The target was the bacterial cell shape determination protein CcmA.

Target sequence: MFQSKKTNNSISSILGPEIKIEGNINAKGDLLIYGEVTGDVNSEGTINSSKGSLVQGNLTAENASIHGKITGDLSIKNKVILGKNSHLEGNLEAAIITIEEGAKFDGMCHMIREEKQDKKIQSIHDANFSTKNETA

Starting binder sequence: NNSGRKILSLMIKRKIEGGKVKLFVSLTDEDGNKKKRVKEAPQKSKYTEKDIDEVAEEIMKKLGYDFTEDERKLVRGLVMAQLRKPN

Folding the sequences together gives this model.
């Protein structure tokens, strides 16, 4: 039986085109937004918004692929794509920002370093000193 | 390399003055240096990929940074978004 393991924490949640949510959303996995959200949307995975969707609030995620309208700021840890039908009214922060033909965007882009903690010894990754074990 | 001089923020805004399309570019790098430049492009109803490439390249040349590939793509994407935006 394969259901296997790779899907445990990457279960997607789908907000259909006729749903309207008022409130904040916190998802552990990927989130597909076809409907309307008024509030902040936070995912530990990828947020995909579809043509016709509307988010009024800020988005935070690991990655984002935007094809609908967002009024608010995007704070993305890694990669964001503003797709052909996207309309972002707000500012955008990510490590890698791709703007495709057709995207509507006039805000400020902040390109963050993926390794902010990259002072070597202080690579936070590693220097969570502890993660691996301890630090001496 | 220039790793210590990575771009921190970038904004490109289009303005039409006297029948000319102007792109106002504002950039701040990680060292706190700020650059502002204006690039003029002819007003067209359709900008080709070559038009976009030429404008983006000239902007990057005028800014004088050794842009990474991702940064170059962003500049190009912003130029494209501004030049192909409806009036």

All structures and effects reported here were computed with a model, and although plausible, they have not been verified by measurement.

The first mutant combined Ser9 to Ala with Leu10 to Tyr in the binder's first strand, and its predicted affinity decreased sharply. Ser9 had lain against target Met108 and His110, whereas alanine reached only His110. Tyrosine kept the backbone hydrogen bond to target Cys109, but the binder shifted, losing the contact of its Ile7 with target Met111 and the hydrogen bond of its Gln82 to target Asp106. The bulkier ring may have forced the shift, although neither mutation was tested alone.

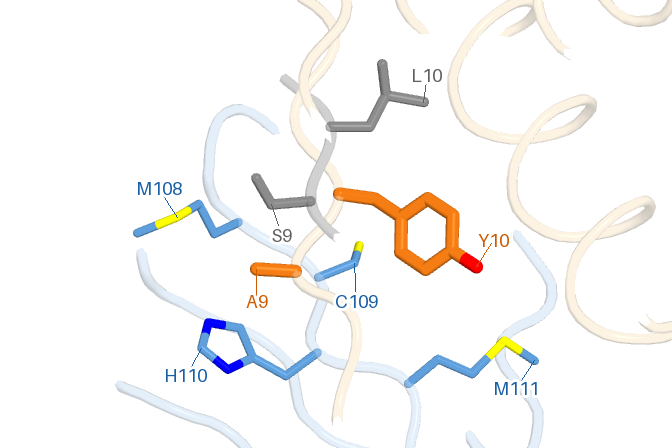
Leu10 to Tyr and Ser9 to Ala beside target Met108, Cys109, His110 and Met111, with old side chains in gray, new ones in orange and target residues in blue. In every panel, a dashed line is a polar contact in that particular model; the description keeps to bonds found in a majority of the models.

Met80 to Gln, in the binder's second helix, was predicted to bind worse than the starting design. Methionine had rested against target Glu100 and Glu101. Glutamine kept Glu101 and formed a hydrogen bond to the backbone of target Ile99, but gave up Glu100. An amide must shed water to make such a bond, which may explain why it did not compensate.

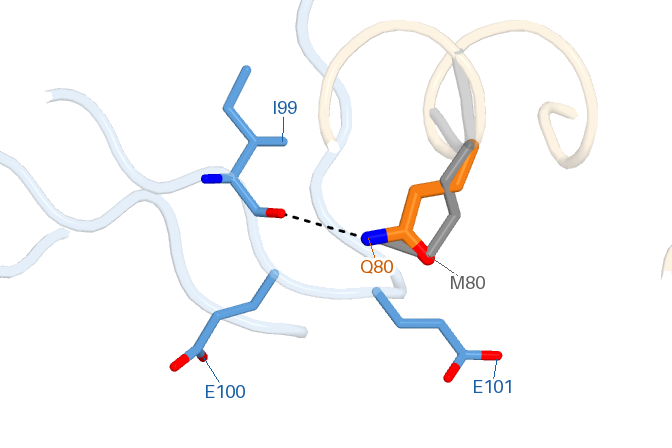
Met80 to Gln with target Ile99, Glu100 and Glu101, the old binder overlaid on the new pose.

Asp70 to Phe, earlier in the same helix, scored far below the running best. Aspartate had sat against target Ile96, which the ring only grazed. Binder Lys13 gained a salt bridge to target Asp106, while binder Met80 lost target Glu100. A hydrophobic neighbour was apparently not enough to make a large aromatic group fit.

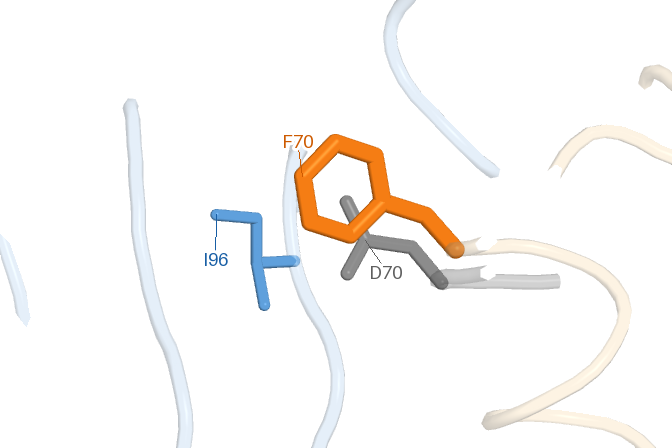
Asp70 to Phe beside target Ile96.

With Leu78 to Tyr and Arg84 to Asn, both in the second helix, predicted affinity decreased. Tyrosine retained leucine's contacts with target Ile99, Phe105 and Cys109 and added a hydrogen bond to the backbone of target Gly107. Asparagine, short and neutral, lost arginine's salt bridge to target Glu101, and binder Gln82 again released target Asp106. These polar losses may have outweighed the gain, but the two mutations could not be separated.

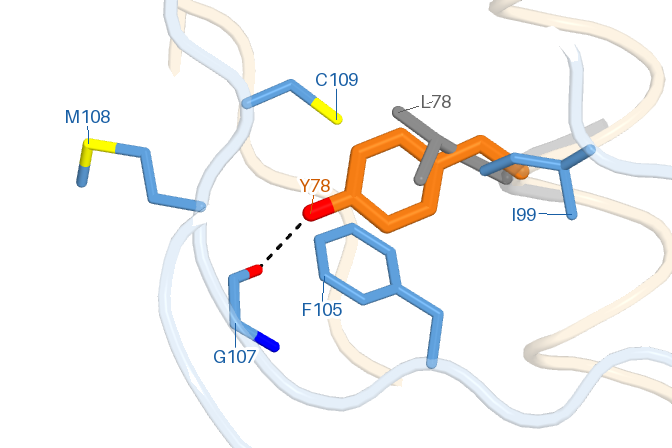
Leu78 to Tyr among target Ile99, Phe105, Gly107, Met108 and Cys109, the old binder overlaid on the new pose.

Ala81 to Val, also in the second helix, was predicted to bind better. Alanine had only brushed target Ile99 and Ala103, whereas valine fitted against target Ala103, Lys104 and Phe105. Its extra methyl groups probably filled spare room beside this loop and buried more nonpolar surface. The mutant became the running best.

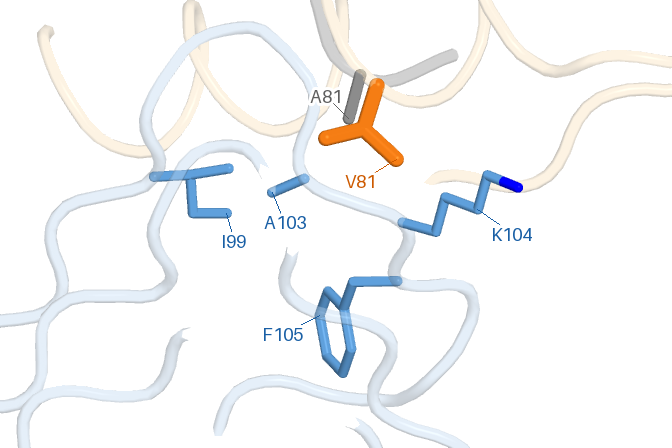
Ala81 to Val with target Ile99, Ala103, Lys104 and Phe105.

Pairing Glu30 to Met, in a binder loop, with Leu78 to Asn produced a large decrease in predicted affinity. Methionine could not replace the salt bridge to target Arg113, and the polar asparagine made only faint contact with the hydrophobic patch of target Ile99, Phe105 and Cys109. Binder Asp70 also lost target Ile96, though binder Arg5 gained a hydrogen bond to the backbone of target Ile112. Either mutation could have been costly, since each replaced a side chain chemically suited to its partners.

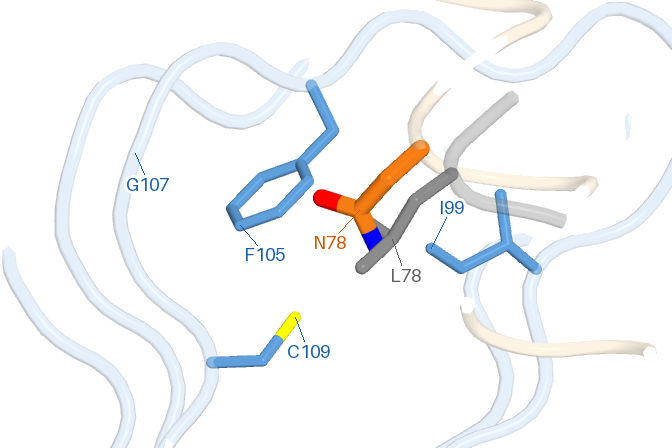
Leu78 to Asn with target Ile99, Phe105, Gly107 and Cys109.

The first-strand mutant Ile12 to His was predicted to bind much worse. Isoleucine had scarcely reached target Asp106, while histidine met target Phe105 and hydrogen-bonded to the backbone of target Gly107. However, binder Met11 lost Gly107 and binder Gln82 lost its bond to Asp106. The ring seemed to make its contacts at the expense of established ones.

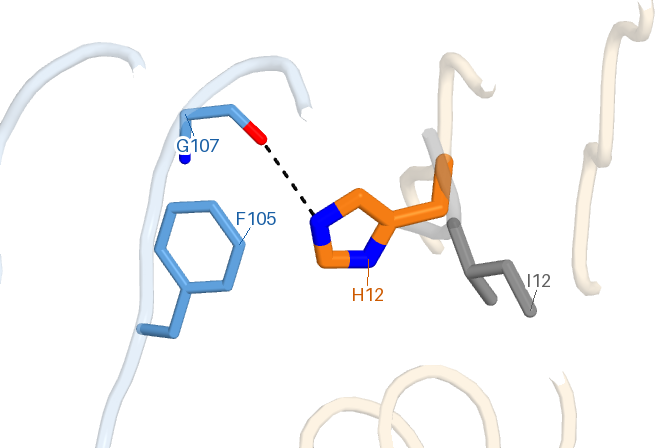
Ile12 to His beside target Phe105 and Gly107.

Ile7 to Trp, in the same strand, left predicted affinity essentially unchanged, and isoleucine was kept. Its contact with target Met111 gave way to glancing contacts from target His110 to Arg113, suggesting room for a large ring but no pocket to hold it.

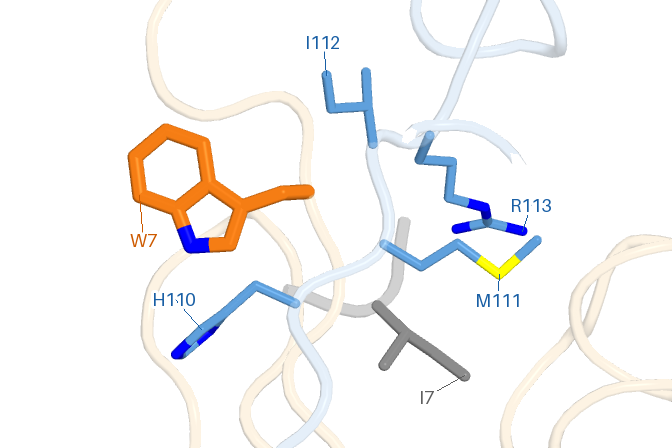
Ile7 to Trp along target His110, Met111, Ile112 and Arg113, the old binder overlaid on the new pose.

Pro86 to Ile, in the binder's C-terminal loop, scored below the running best. Proline had lightly touched target Lys104 and isoleucine made no lasting contact, while binder Lys6 gained one with target Arg113. These small differences did not explain the result.

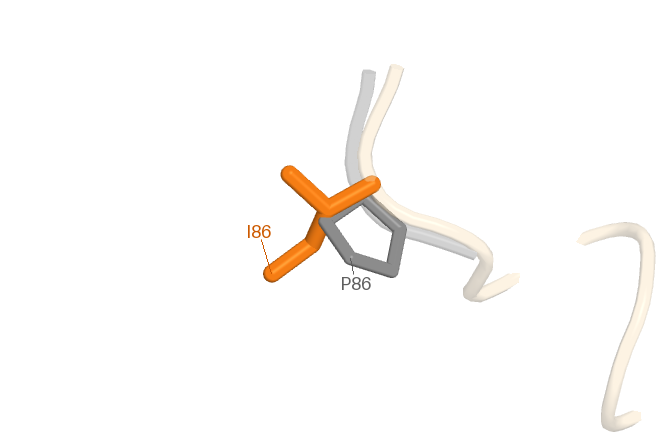
Pro86 to Ile, the old binder overlaid on the new pose, with no target residue close enough to draw.

A mutant carrying Leu74 to Ile and Arg84 to Tyr in the second helix scored about level with the running best and was not retained. Isoleucine kept target Ile97 and Met111 but lost Ile99 and Cys109, and tyrosine reduced the salt bridge with target Glu101 to a passing contact. Binder Asp70 and Gln82 also lost target Ile96 and Asp106, respectively. In return, binder Tyr65 hydrogen-bonded to target Arg113, and binder Glu49 no longer lay near the like charge of Glu101, which may have offset the losses.

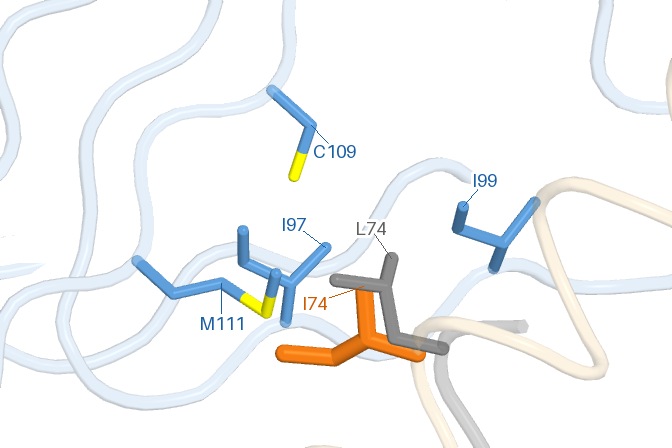
Leu74 to Ile with target Ile97, Ile99, Cys109 and Met111.

Predicted affinity decreased with Lys13 to Phe in the first strand. Lysine had been at the edge of contact with target Asp106, and phenylalanine found no stable partner. Because opposite charges attract at a distance, even this loosely placed lysine may have contributed.

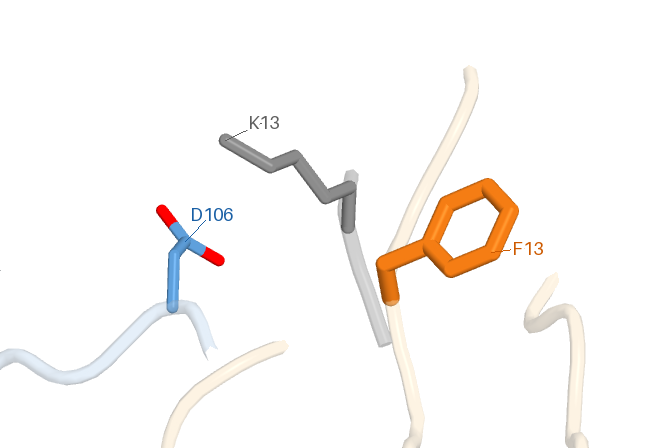
Lys13 to Phe near target Asp106.

Met80 to Lys together with Pro86 to Trp was predicted to bind about as well as the running best, and neither was carried forward. Lysine gave up methionine's contacts with target Ile99 and Glu100 but formed a salt bridge to target Glu101, while tryptophan lost the light contact with target Lys104. A positive charge may have repaid the lost packing in a way that the neutral glutamine had not.

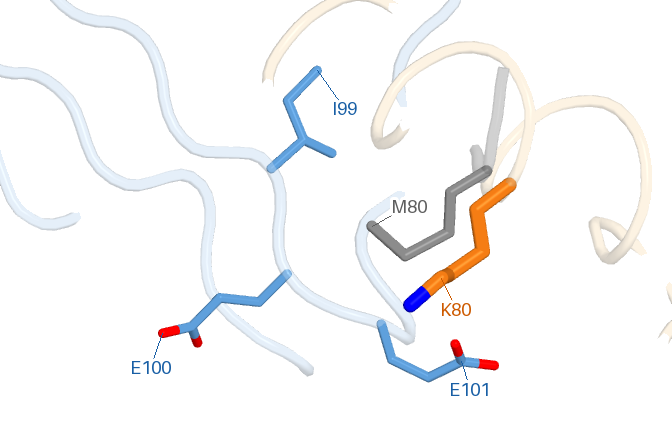
Met80 to Lys with target Ile99, Glu100 and Glu101.

Ala41 to Thr, in the binder's third strand, increased predicted affinity and gave a new running best. Neither residue made a persistent contact with the target, but binder Glu30 now lay against target Arg113, and binder Tyr65 hydrogen-bonded to it. The effect was presumably indirect, perhaps because β-branched threonine favours a strand conformation and steadied the fold.

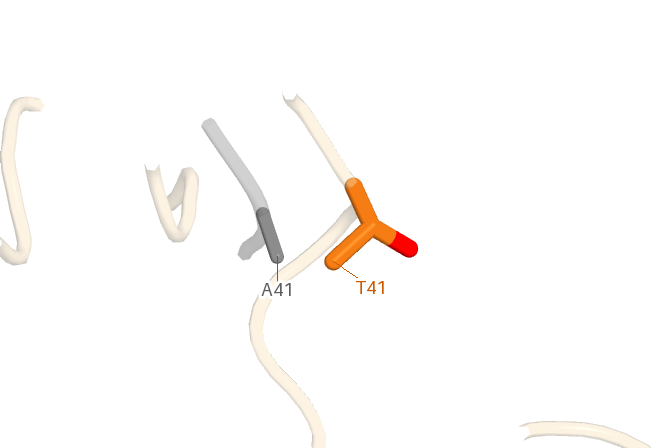
Ala41 to Thr, with no target residue close enough to draw.

Arg5 to Met, at the start of the first strand, was predicted to bind worse. In the running best, arginine formed a salt bridge with target Glu93 and leaned on target Ile112. Methionine kept neither interaction, which suggested that the charge held the long side chain in place.

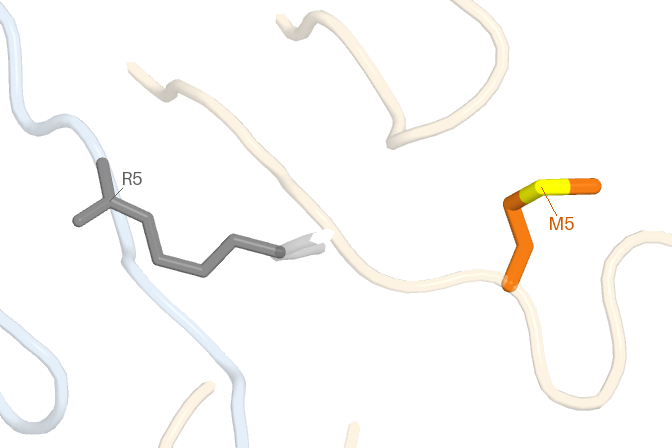
Arg5 to Met, the old binder overlaid on the new pose, with no target residue close enough to draw.

Ile7 to Leu made no appreciable difference to predicted affinity and was set aside. Isoleucine by now contacted target His110, and leucine reached both His110 and Ile112. As with tryptophan, the position appeared tolerant of differently shaped hydrophobic groups.

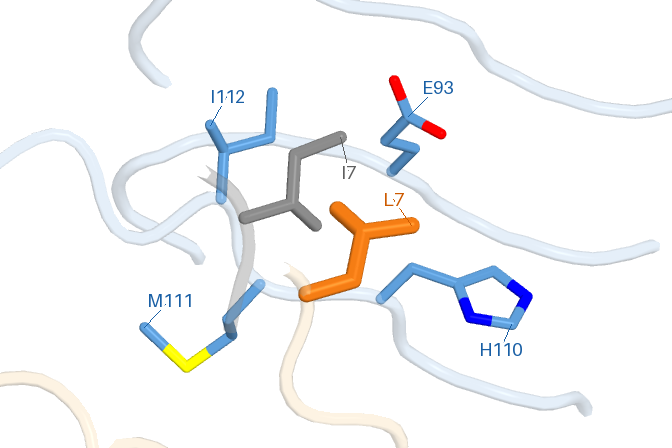
Ile7 to Leu with target Glu93, His110, Met111 and Ile112.

Ile7 to Thr, combined with Glu71 to Gln in the second helix, scored above the running best and replaced it. Threonine contacted target Ile112 instead of His110. Glutamine stayed against target Met111 but lost glutamate's salt bridge to target Arg113. Binder Tyr65 also lost its bond to Arg113, and binder Leu74 lost target Ile99. Meanwhile, binder Gly4 gained a backbone hydrogen bond with target Glu115. This longer strand pairing may have accounted for the improvement, though it could not be assigned to either mutation.

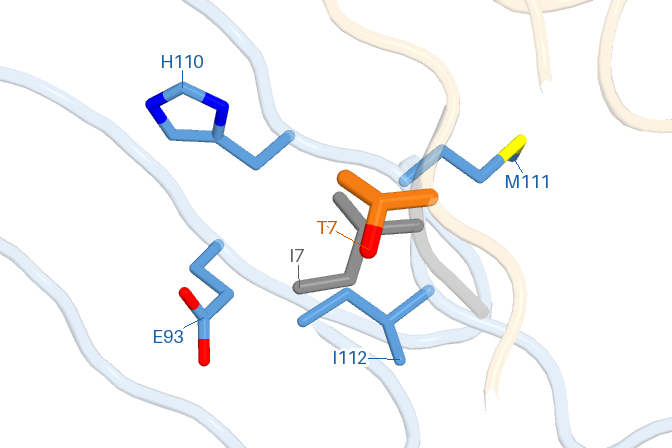
Ile7 to Thr with target Glu93, His110, Met111 and Ile112.

For Lys6 to Trp in the first strand with Lys85 to Tyr in the C-terminal loop, predicted affinity hardly changed, and the running best stood. Lys6 had paired with the backbone of target Arg113 and touched target Glu115, whereas tryptophan hydrogen-bonded to target Glu93 and lay against His110. Tyrosine exchanged the salt bridge to target Asp106 for a hydrogen bond to target Glu101 and contacts with it and Gly102. Binder Gly4 switched its bond from Glu115 to Arg113, and binder Thr7 bonded to the backbone of target Met111, while binder Arg5 and Glu30 lost packing with target Ile112 and Arg113, respectively. The rearranged contacts were apparently worth about as much as the old ones.

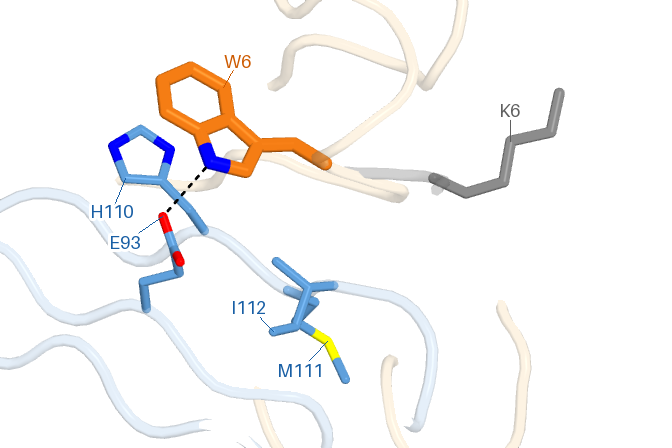
Lys6 to Trp with target Glu93, His110, Met111 and Ile112, the old binder overlaid on the new pose.

Leu8 to Trp, in the first strand, scored on a par with the running best and was not adopted. The backbone hydrogen bond to target Met111 survived, the ring added contact with that residue, and binder Leu74 regained target Ile99. The backbone pairing probably mattered more here than side-chain size.

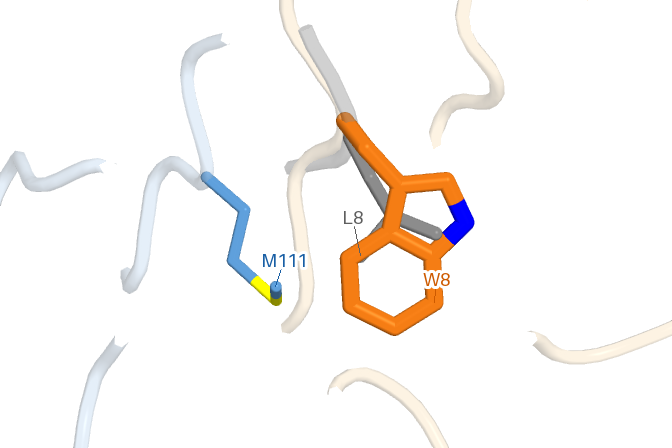
Leu8 to Trp beside target Met111.

Lys73 to Glu with Val81 to Ile, both in the second helix, was predicted to bind neither better nor worse and was dropped. Position 73 remained clear of the target. Isoleucine kept target Ala103 and Phe105 and traded Lys104 for Ile99, which binder Met80 lost, while binder Arg84 gained packing with target Glu101. The extra carbon seemed merely to redistribute contacts in a space that valine already filled.

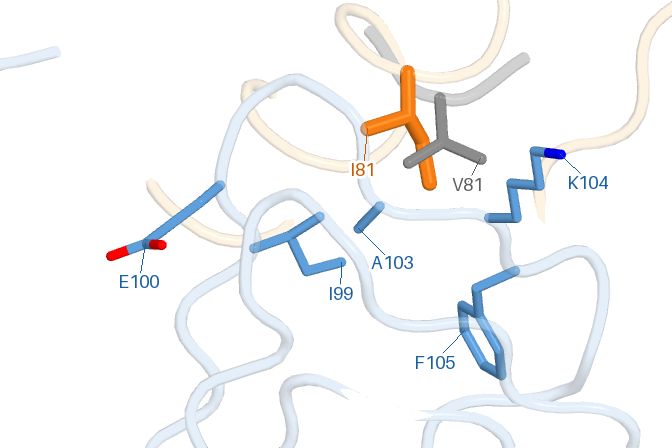
Val81 to Ile with target Ile99, Glu100, Ala103, Lys104 and Phe105.

The best design overall carried Ile7 to Thr, Ala41 to Thr, Glu71 to Gln and Ala81 to Val. It was predicted to bind far better than the starting design, and its interface was modelled with confidence.

Final binder sequence: NNSGRKTLSLMIKRKIEGGKVKLFVSLTDEDGNKKKRVKETPQKSKYTEKDIDEVAEEIMKKLGYDFTEDQRKLVRGLVMVQLRKPN

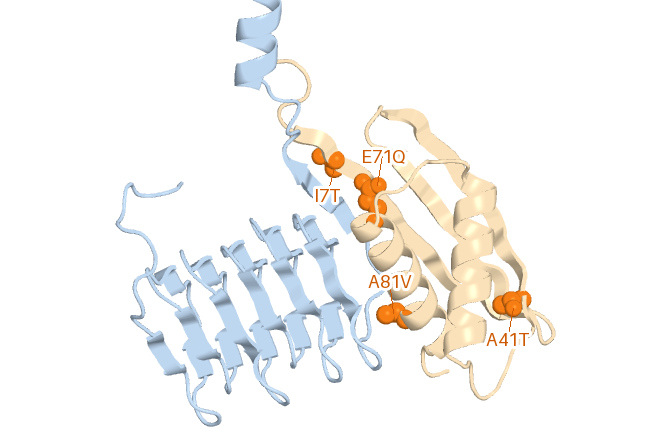
The whole final complex, with the target in pale blue, the binder in pale orange and the side chains that differ from the start as orange spheres.

The predictions favoured a binder that paired a strand with the target, through backbone bonds from binder Gly4, Lys6, Leu8 and Leu10 to target Glu115, Arg113, Met111 and Cys109, respectively. Side chains at binder positions 7 and 8 could vary. Alongside the strand, a helix supplied aliphatic groups: binder Leu74 against target Ile97, Cys109 and Met111, Leu78 against target Ile99, Phe105 and Cys109, and a medium-sized branched residue at 81 against target Ala103 to Phe105. Binder position 80 suited methionine, or possibly lysine, better than glutamine, and threonine was preferred at 41, away from the interface.

Around this core, the predictions favoured complementary charges, most clearly binder Arg5 for target Glu93 and Lys13 near target Asp106. Binder Glu30 with target Arg113, Arg84 with target Glu101, and Gln82 and Lys85 with target Asp106 completed the rim, although their individual value was not isolated. The changes to avoid were phenylalanine at binder position 70, histidine at 12, isoleucine at 86 and, on the weaker evidence of paired mutations, tyrosine at 10 and polar groups at 78.